# Fitting a nanobody to a surface antigen domain from Gallaecimonas

A protein surface that mixes greasy side chains with charged and polar ones poses an awkward problem: a binder must cover the former without leaving the latter stripped of water and unpartnered. Our site, on a surface antigen domain-containing protein from Gallaecimonas, is of this kind, with valines, leucine and arginines on β-strands beside a polar loop. All structures and effects on binding here are a model's predictions, not measurements.

Target, possibly one domain of the protein: MQPKTMTPQNQAICAQSLALTKALQRLASQGVQILAAETGNTRPVITVLRPGKKLACEAVSVSCRANGRLTNKKVARYGGCLVQWQEERA

Starting nanobody: QVQLVQSGGGLVQAGGSLRLSCAASVRLSSFLFMGWYRQAPGKQRELVADININGGTGYADSGKGRFTISRDNAKNTVYLQMNRLKPEDTAVYYCHAVSLEDLSNAAWGQGTQVTVSS

Backbone model:
């Protein structure tokens, strides 16, 4: 009888857990306020209030309009994860 | 619905080269990241390489210096050039694309077998 394997979705979630834990611990140790973390079928995504300077330098931007205001969503690679945050544009 | 159609792959001797292709059904500017994962039997899926919307590339250590990711926006296609292939590169390679709207849930290609014989 062959060993039972996890579903592809469960395998993806479990595989993300180590990278996510390390990234969260590192961000927290740097004083970054973590707002949320999530997994899916690719890399974990961590939402923060404000990034540190290094992380901001590596980000790509997506402009969007919400509630009559322009905002930027920034996304950066970080330790096997993605980190995102919002910035308000002037 | 975004579709990613992979091509390339196959059997190659150690030291050989292959180029994988991934054609998207929409413009590549729809994606914040595109790239390649691979999964060998009994192992976890791992990121091999990706390219962001600005052209910035990232590589896993396992392929750094041997693999090159690139794109052709006119053809809506991303390429992975794999050189100096080793038996440990044997895996199913999956193209993925992450949209600006949902970073947690990529579109995935169908998978392409790469087999490197010694």

Numbering is sequential along each chain, not by an antibody scheme. Every change is in the nanobody, and each variant is built on and compared with the working design, the best so far.

## Variant 1

With valine in place of Leu32, glutamine in place of Asp50, aspartate in place of Asn52 and serine in place of Asn105, predicted affinity decreases sharply. The model cannot place this nanobody reliably. Originally, Leu32 in CDR1 rests on target Val60, Val62 and Val75, while in CDR2 Asn52 meets Val60 and Asp50 forms salt bridges with target Arg43 and Arg77. Shrinking the leucine or removing that charge could each be costly, but the effects cannot be separated.

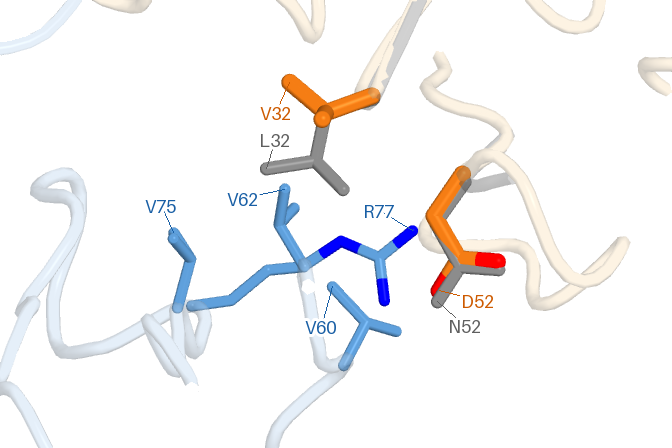
Valine at 32 and aspartate at 52, overlaid on the earlier pose near Val60, Val62, Val75 and Arg77, with old side chains gray, new ones orange and target residues blue. Each close-up shows one of several predicted models, with close polar atoms joined by dashes; a bond that most other predictions lack is treated as absent in the text.

## Variant 2

This variant has leucine in place of Phe31, phenylalanine in place of Asn52, aspartate in place of Gly58 and proline in place of Leu100, and it scores above the starting design. Phe52 lies against target Arg43, Arg77 and Leu82, a reasonable setting for an aromatic ring, and Asp58 pairs with both arginines. In CDR3, Pro100 keeps the leucine's contact with target Val62, adds Cys64 and makes a backbone hydrogen bond to Lys73. Position 31 has no stable partner either way. The gain belongs to the set, and all four changes enter the working design.

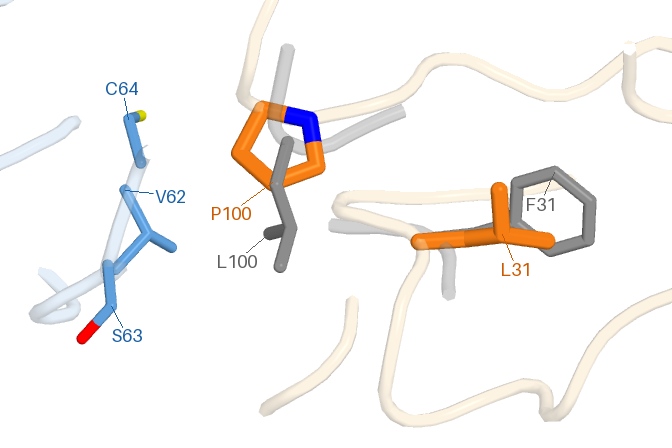
Proline at 100 and leucine at 31, shown with target Val62, Ser63 and Cys64.

## Variant 3

Alanine in place of Ser104 leaves predicted affinity essentially unchanged. This CDR3 position keeps its backbone-to-backbone hydrogen bond with target Asn41, and the new methyl touches Glu38. The hydroxyl seems dispensable, though the working design retains serine.

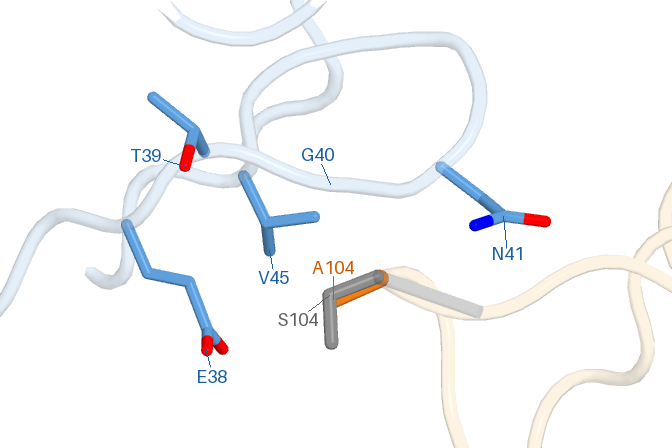
Alanine at 104 beside target Glu38, Gly40 and Asn41.

## Variant 4

Here we have aspartate in place of both Phe33 and Phe52, glutamate in place of Asp58 and tyrosine in place of Ser104. Predicted binding is far weaker, and no dependable pose emerges. Both phenylalanines had covered target Leu82, which carboxylates would do poorly. The tyrosine may also crowd the loop around target Asn41.

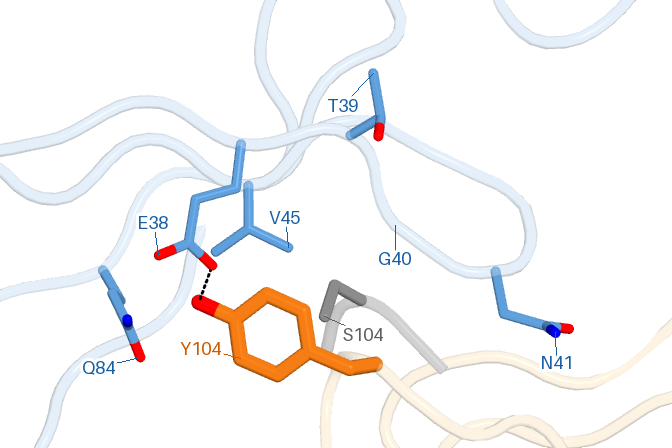
Tyrosine at 104 with target Glu38, Asn41, Val45 and Gln84.

## Variant 5

Tryptophan in place of Phe33, together with aspartate in place of Phe52, scores far below the working design. The docking is too uncertain to read. An acid near target Arg43 and Arg77 looks attractive on paper, but it gives up the ring that covered them and Leu82. The bulkier tryptophan could be equally responsible.

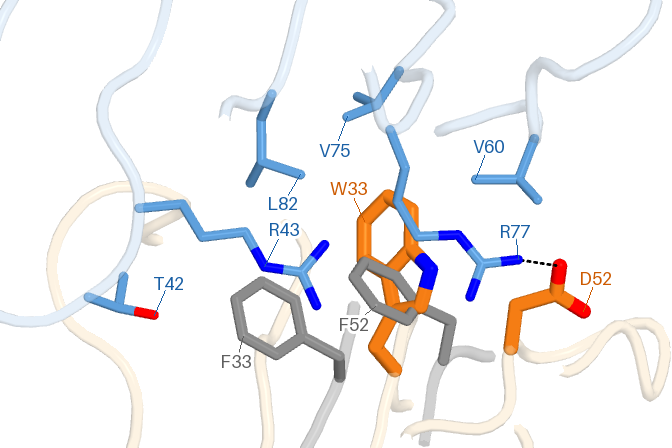
Tryptophan at 33 and aspartate at 52 near target Arg43, Arg77 and Leu82.

## Variant 6

Predicted affinity decreases with glutamate in place of Asp50, leucine in place of Ile53, asparagine in place of Thr57 and glycine in place of Ala106. Glu50 still pairs with target Arg43, and position 53 remains marginal. However, position 57 loses its backbone hydrogen bond to target Arg77, and Phe52 leaves Arg43 and Leu82. Gly106 keeps the backbone bond to target Asn41 without alanine's packing. Several small losses probably add up.

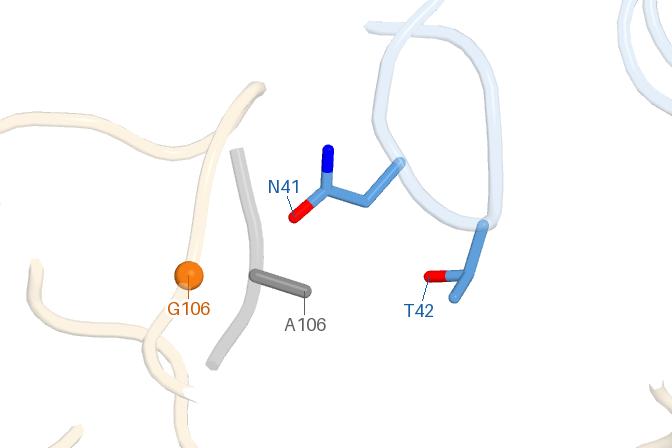
Glycine at 106 beside target Asn41 and Thr42.

## Variant 7

Glutamate goes in place of Phe52, and tyrosine in place of each of Leu103, Ser104 and Ala106. The result scores far below the working design and has no trustworthy pose. Leu103 had nestled among target Val45, Val75, Leu82 and Gln84, with the small residues at 104 and 106 holding the backbone against Asn41. Three large rings may not fit there, and position 52 again trades a ring for an acid.

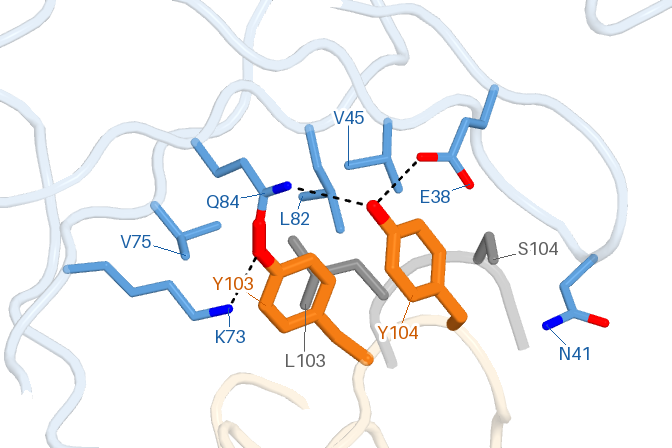
Tyrosines at 103 and 104 with target Asn41, Val45, Val75, Leu82 and Gln84.

## Variant 8

With proline in place of Gly56 and aspartate in place of Val98, predicted binding is weaker. Both positions actually gain contact: Pro56 leans on target Arg77, and Asp98 hydrogen-bonds to target Asn41 and Thr42. Further along CDR3, though, Leu103 loses target Val75 and Gln84, and Ser104 loses its backbone bond to Asn41. The new interactions seem to come at the expense of better ones.

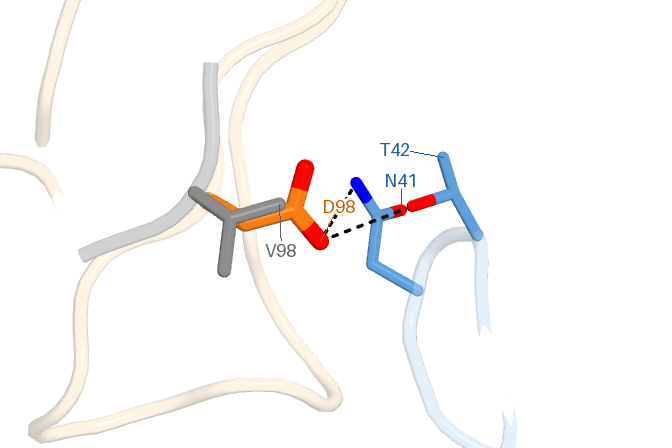
Aspartate at 98 next to target Asn41 and Thr42.

## Variant 9

Serine in place of Pro100 and glutamine in place of Leu103 decrease predicted affinity. Ser100 retains only target Val62. Gln103 hydrogen-bonds to target Gln84 but abandons the hydrophobic patch, and the backbone bonds from nanobody Ser104 and Ala106 to target Asn41 disappear. A more flexible, more polar CDR3 apparently seats less well.

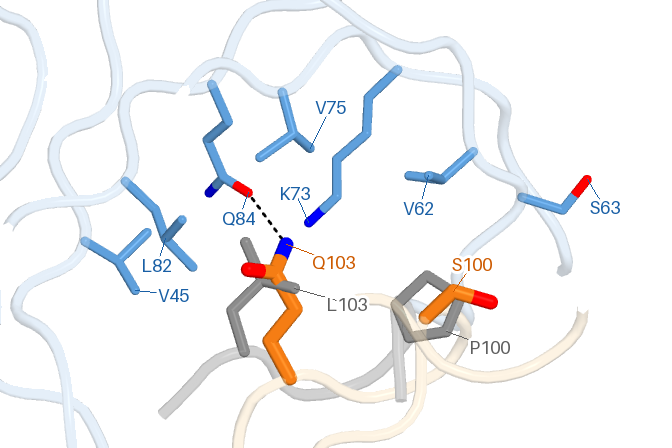
Glutamine at 103 and serine at 100 with target Val45, Val62, Val75 and Gln84.

## Variant 10

Given leucine in place of Phe33 and threonine in place of Ser99, the nanobody shows stronger predicted binding. Local contacts do not explain this, since neither new residue holds the target steadily and the phenylalanine's contact with target Leu82 is gone. The effect may be indirect: nanobody Glu101 now lies against target Arg65 and hydrogen-bonds to its backbone, while Tyr37 and His96 release target Thr42. Both changes are carried forward.

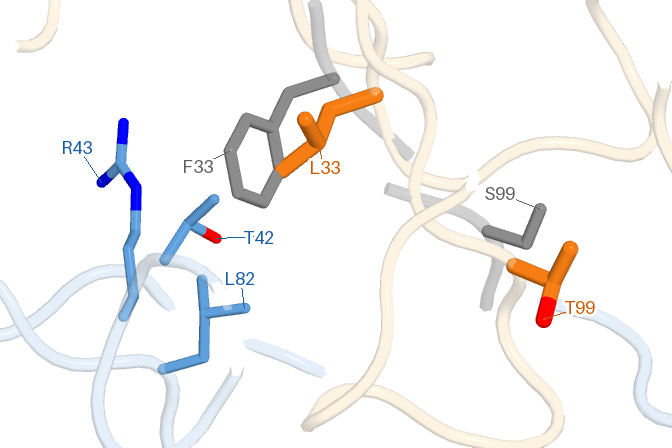
Leucine at 33 and threonine at 99 with target Thr42, Arg43 and Leu82.

## Variant 11

Arginine in place of Leu32 causes a large decrease in predicted affinity, and the model no longer settles on a pose. The leucine had rested on target Val75. A long cationic side chain probably suits neither that nonpolar spot nor a face already carrying lysine and arginine.

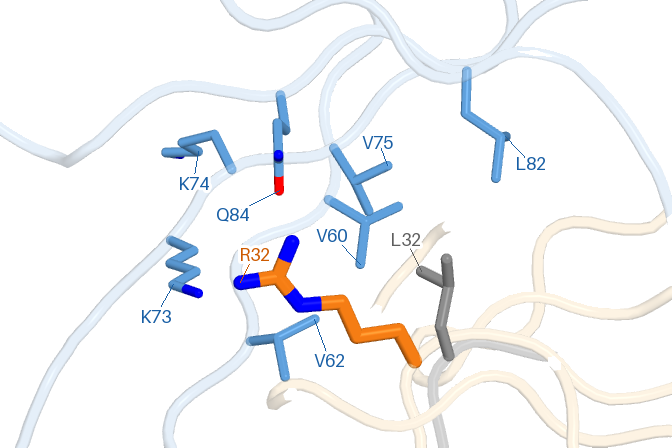
Arginine at 32 near target Val60, Val62, Lys73 and Val75.

## Variant 12

Predicted binding is much weaker with aspartate in place of Phe52 and arginine in place of Leu103. There is no reliable complex to inspect. Both original residues touched target Leu82, and Leu103 also covered Val45 and Val75, so the likely trouble is charge replacing hydrophobic packing at either position or both.

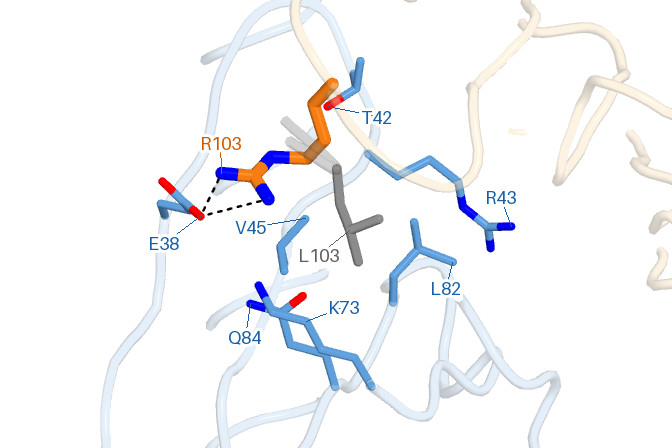
Arginine at 103 among target Glu38, Val45, Leu82 and Gln84.

## Variant 13

Tyrosine in place of Phe52 scores about level with the working design. The ring stays on target Arg77 and gains a hydrogen bond to Arg43 but loses Leu82, while nanobody Asp58 gives up its salt bridge to Arg43. Gains and losses appear to cancel, and phenylalanine stays.

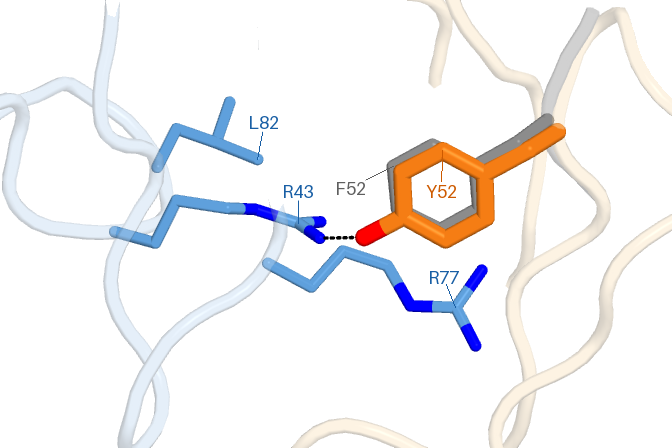
Tyrosine at 52 with target Arg43, Arg77 and Leu82.

## Variant 14

When tyrosine stands in place of Pro100 and aspartate in place of Glu101, predicted affinity decreases. Tyr100 keeps target Val62 and the backbone bond to Lys73 but loses Ser63. Asp101, one methylene shorter, no longer reaches target Cys64 or Arg65 and only grazes Lys73. Either change could account for the drop.

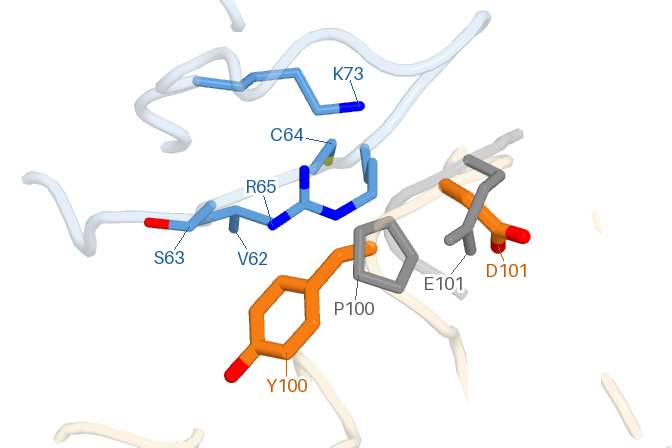
Tyrosine at 100 and aspartate at 101 along target Val62, Ser63, Cys64, Arg65 and Lys73.

## Variant 15

This variant carries leucine in place of Pro100, tryptophan in place of Leu103, asparagine in place of Ser104 and glutamate in place of Asn105. It scores far below the working design. Leu100 holds only target Val62, and nanobody Glu101 comes off Cys64 and the Arg65 backbone. Trp103 exchanges target Leu82 for Lys73, Asn104 loses Glu38, and position 105 stays peripheral. The extra bulk may disturb the fit of CDR3 as a whole.

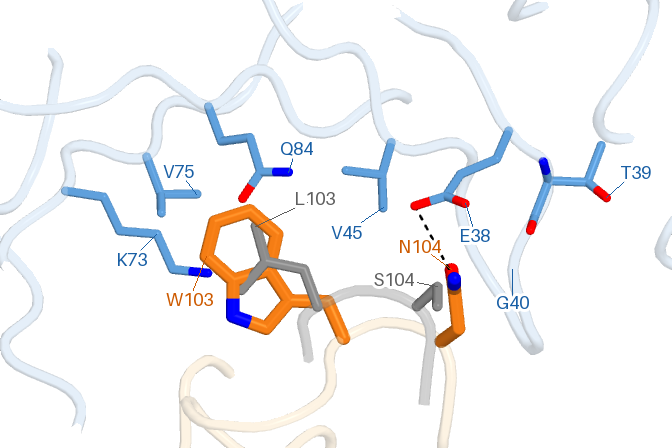
Tryptophan at 103 and asparagine at 104 with target Glu38, Val45, Lys73, Val75 and Gln84.

## Variant 16

Asparagine in place of Gly56 increases predicted affinity. Glycine hardly met target Arg77, whereas asparagine hydrogen-bonds to it through both backbone and side chain, plausibly the source of the gain. Nanobody Asp50 also recovers its salt bridge to Arg77 and Leu33 reaches target Leu82, although Thr57 loses its bond to Arg77 and Phe52 leaves Arg43. The asparagine joins the working design.

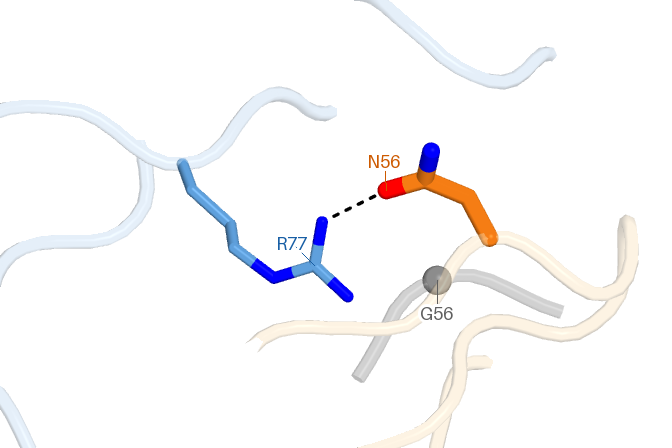
Asparagine at 56 beside target Arg77.

## Variant 17

With leucine in place of Pro100, predicted binding is far weaker. Leucine keeps target Val62 and the backbone bond to Lys73 but misses Cys64, and neighboring Glu101 loses both Cys64 and the Arg65 backbone. This lone reversion shows that proline matters in the present context, probably because its ring restrains CDR3 in a shape that follows the target strand.

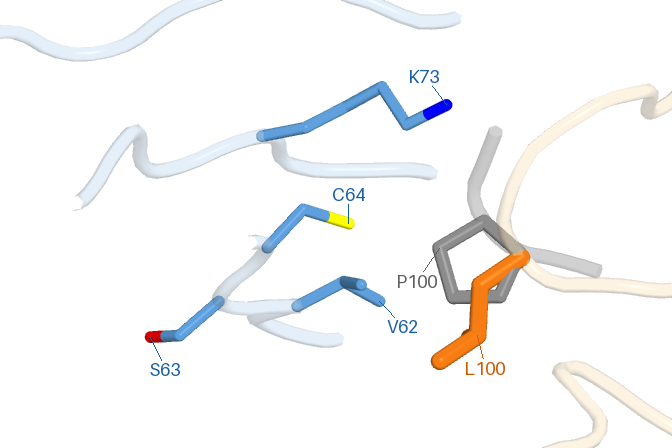
Leucine at 100 with target Val62, Ser63, Cys64 and Lys73.

## The resulting design

Variant 16 is the best overall, scoring far above the start with a confidently modelled interface. It carries forward Leu31, Leu33, Phe52, Asn56, Asp58, Thr99 and Pro100.

Its sequence: QVQLVQSGGGLVQAGGSLRLSCAASVRLSSLLLMGWYRQAPGKQRELVADIFINGNTDYADSGKGRFTISRDNAKNTVYLQMNRLKPEDTAVYYCHAVTPEDLSNAAWGQGTQVTVSS

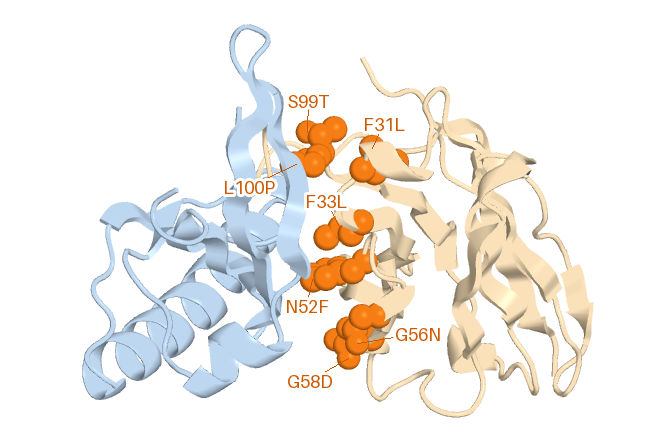
The final complex, with the target pale blue, the nanobody pale orange and side chains that differ from the start as orange spheres.

## What this target wants

On the strands, the predictions favor moderate-sized hydrophobes: nanobody Leu32 on target Val75, and Leu103 among Val45, Val75, Leu82 and Gln84. They favor proline at 100 against target Val62 and Cys64, followed by a glutamate long enough to reach the Arg65 backbone.

Around target Arg43 and Arg77, the preferred arrangement is aspartate at 50, an aromatic ring at 52 and hydrogen-bonding asparagine at 56. The target's Asn41–Thr42 loop appears best served by small residues at 104 and 106 that bind through their backbones, supported by framework Tyr37 and Trp108.

The predictions argue most clearly against arginine at 32 and leucine at 100. Acids at 52, polar residues at 103 and bulky ones at 103 or 104 also accompany weaker predicted binding, though always alongside other changes.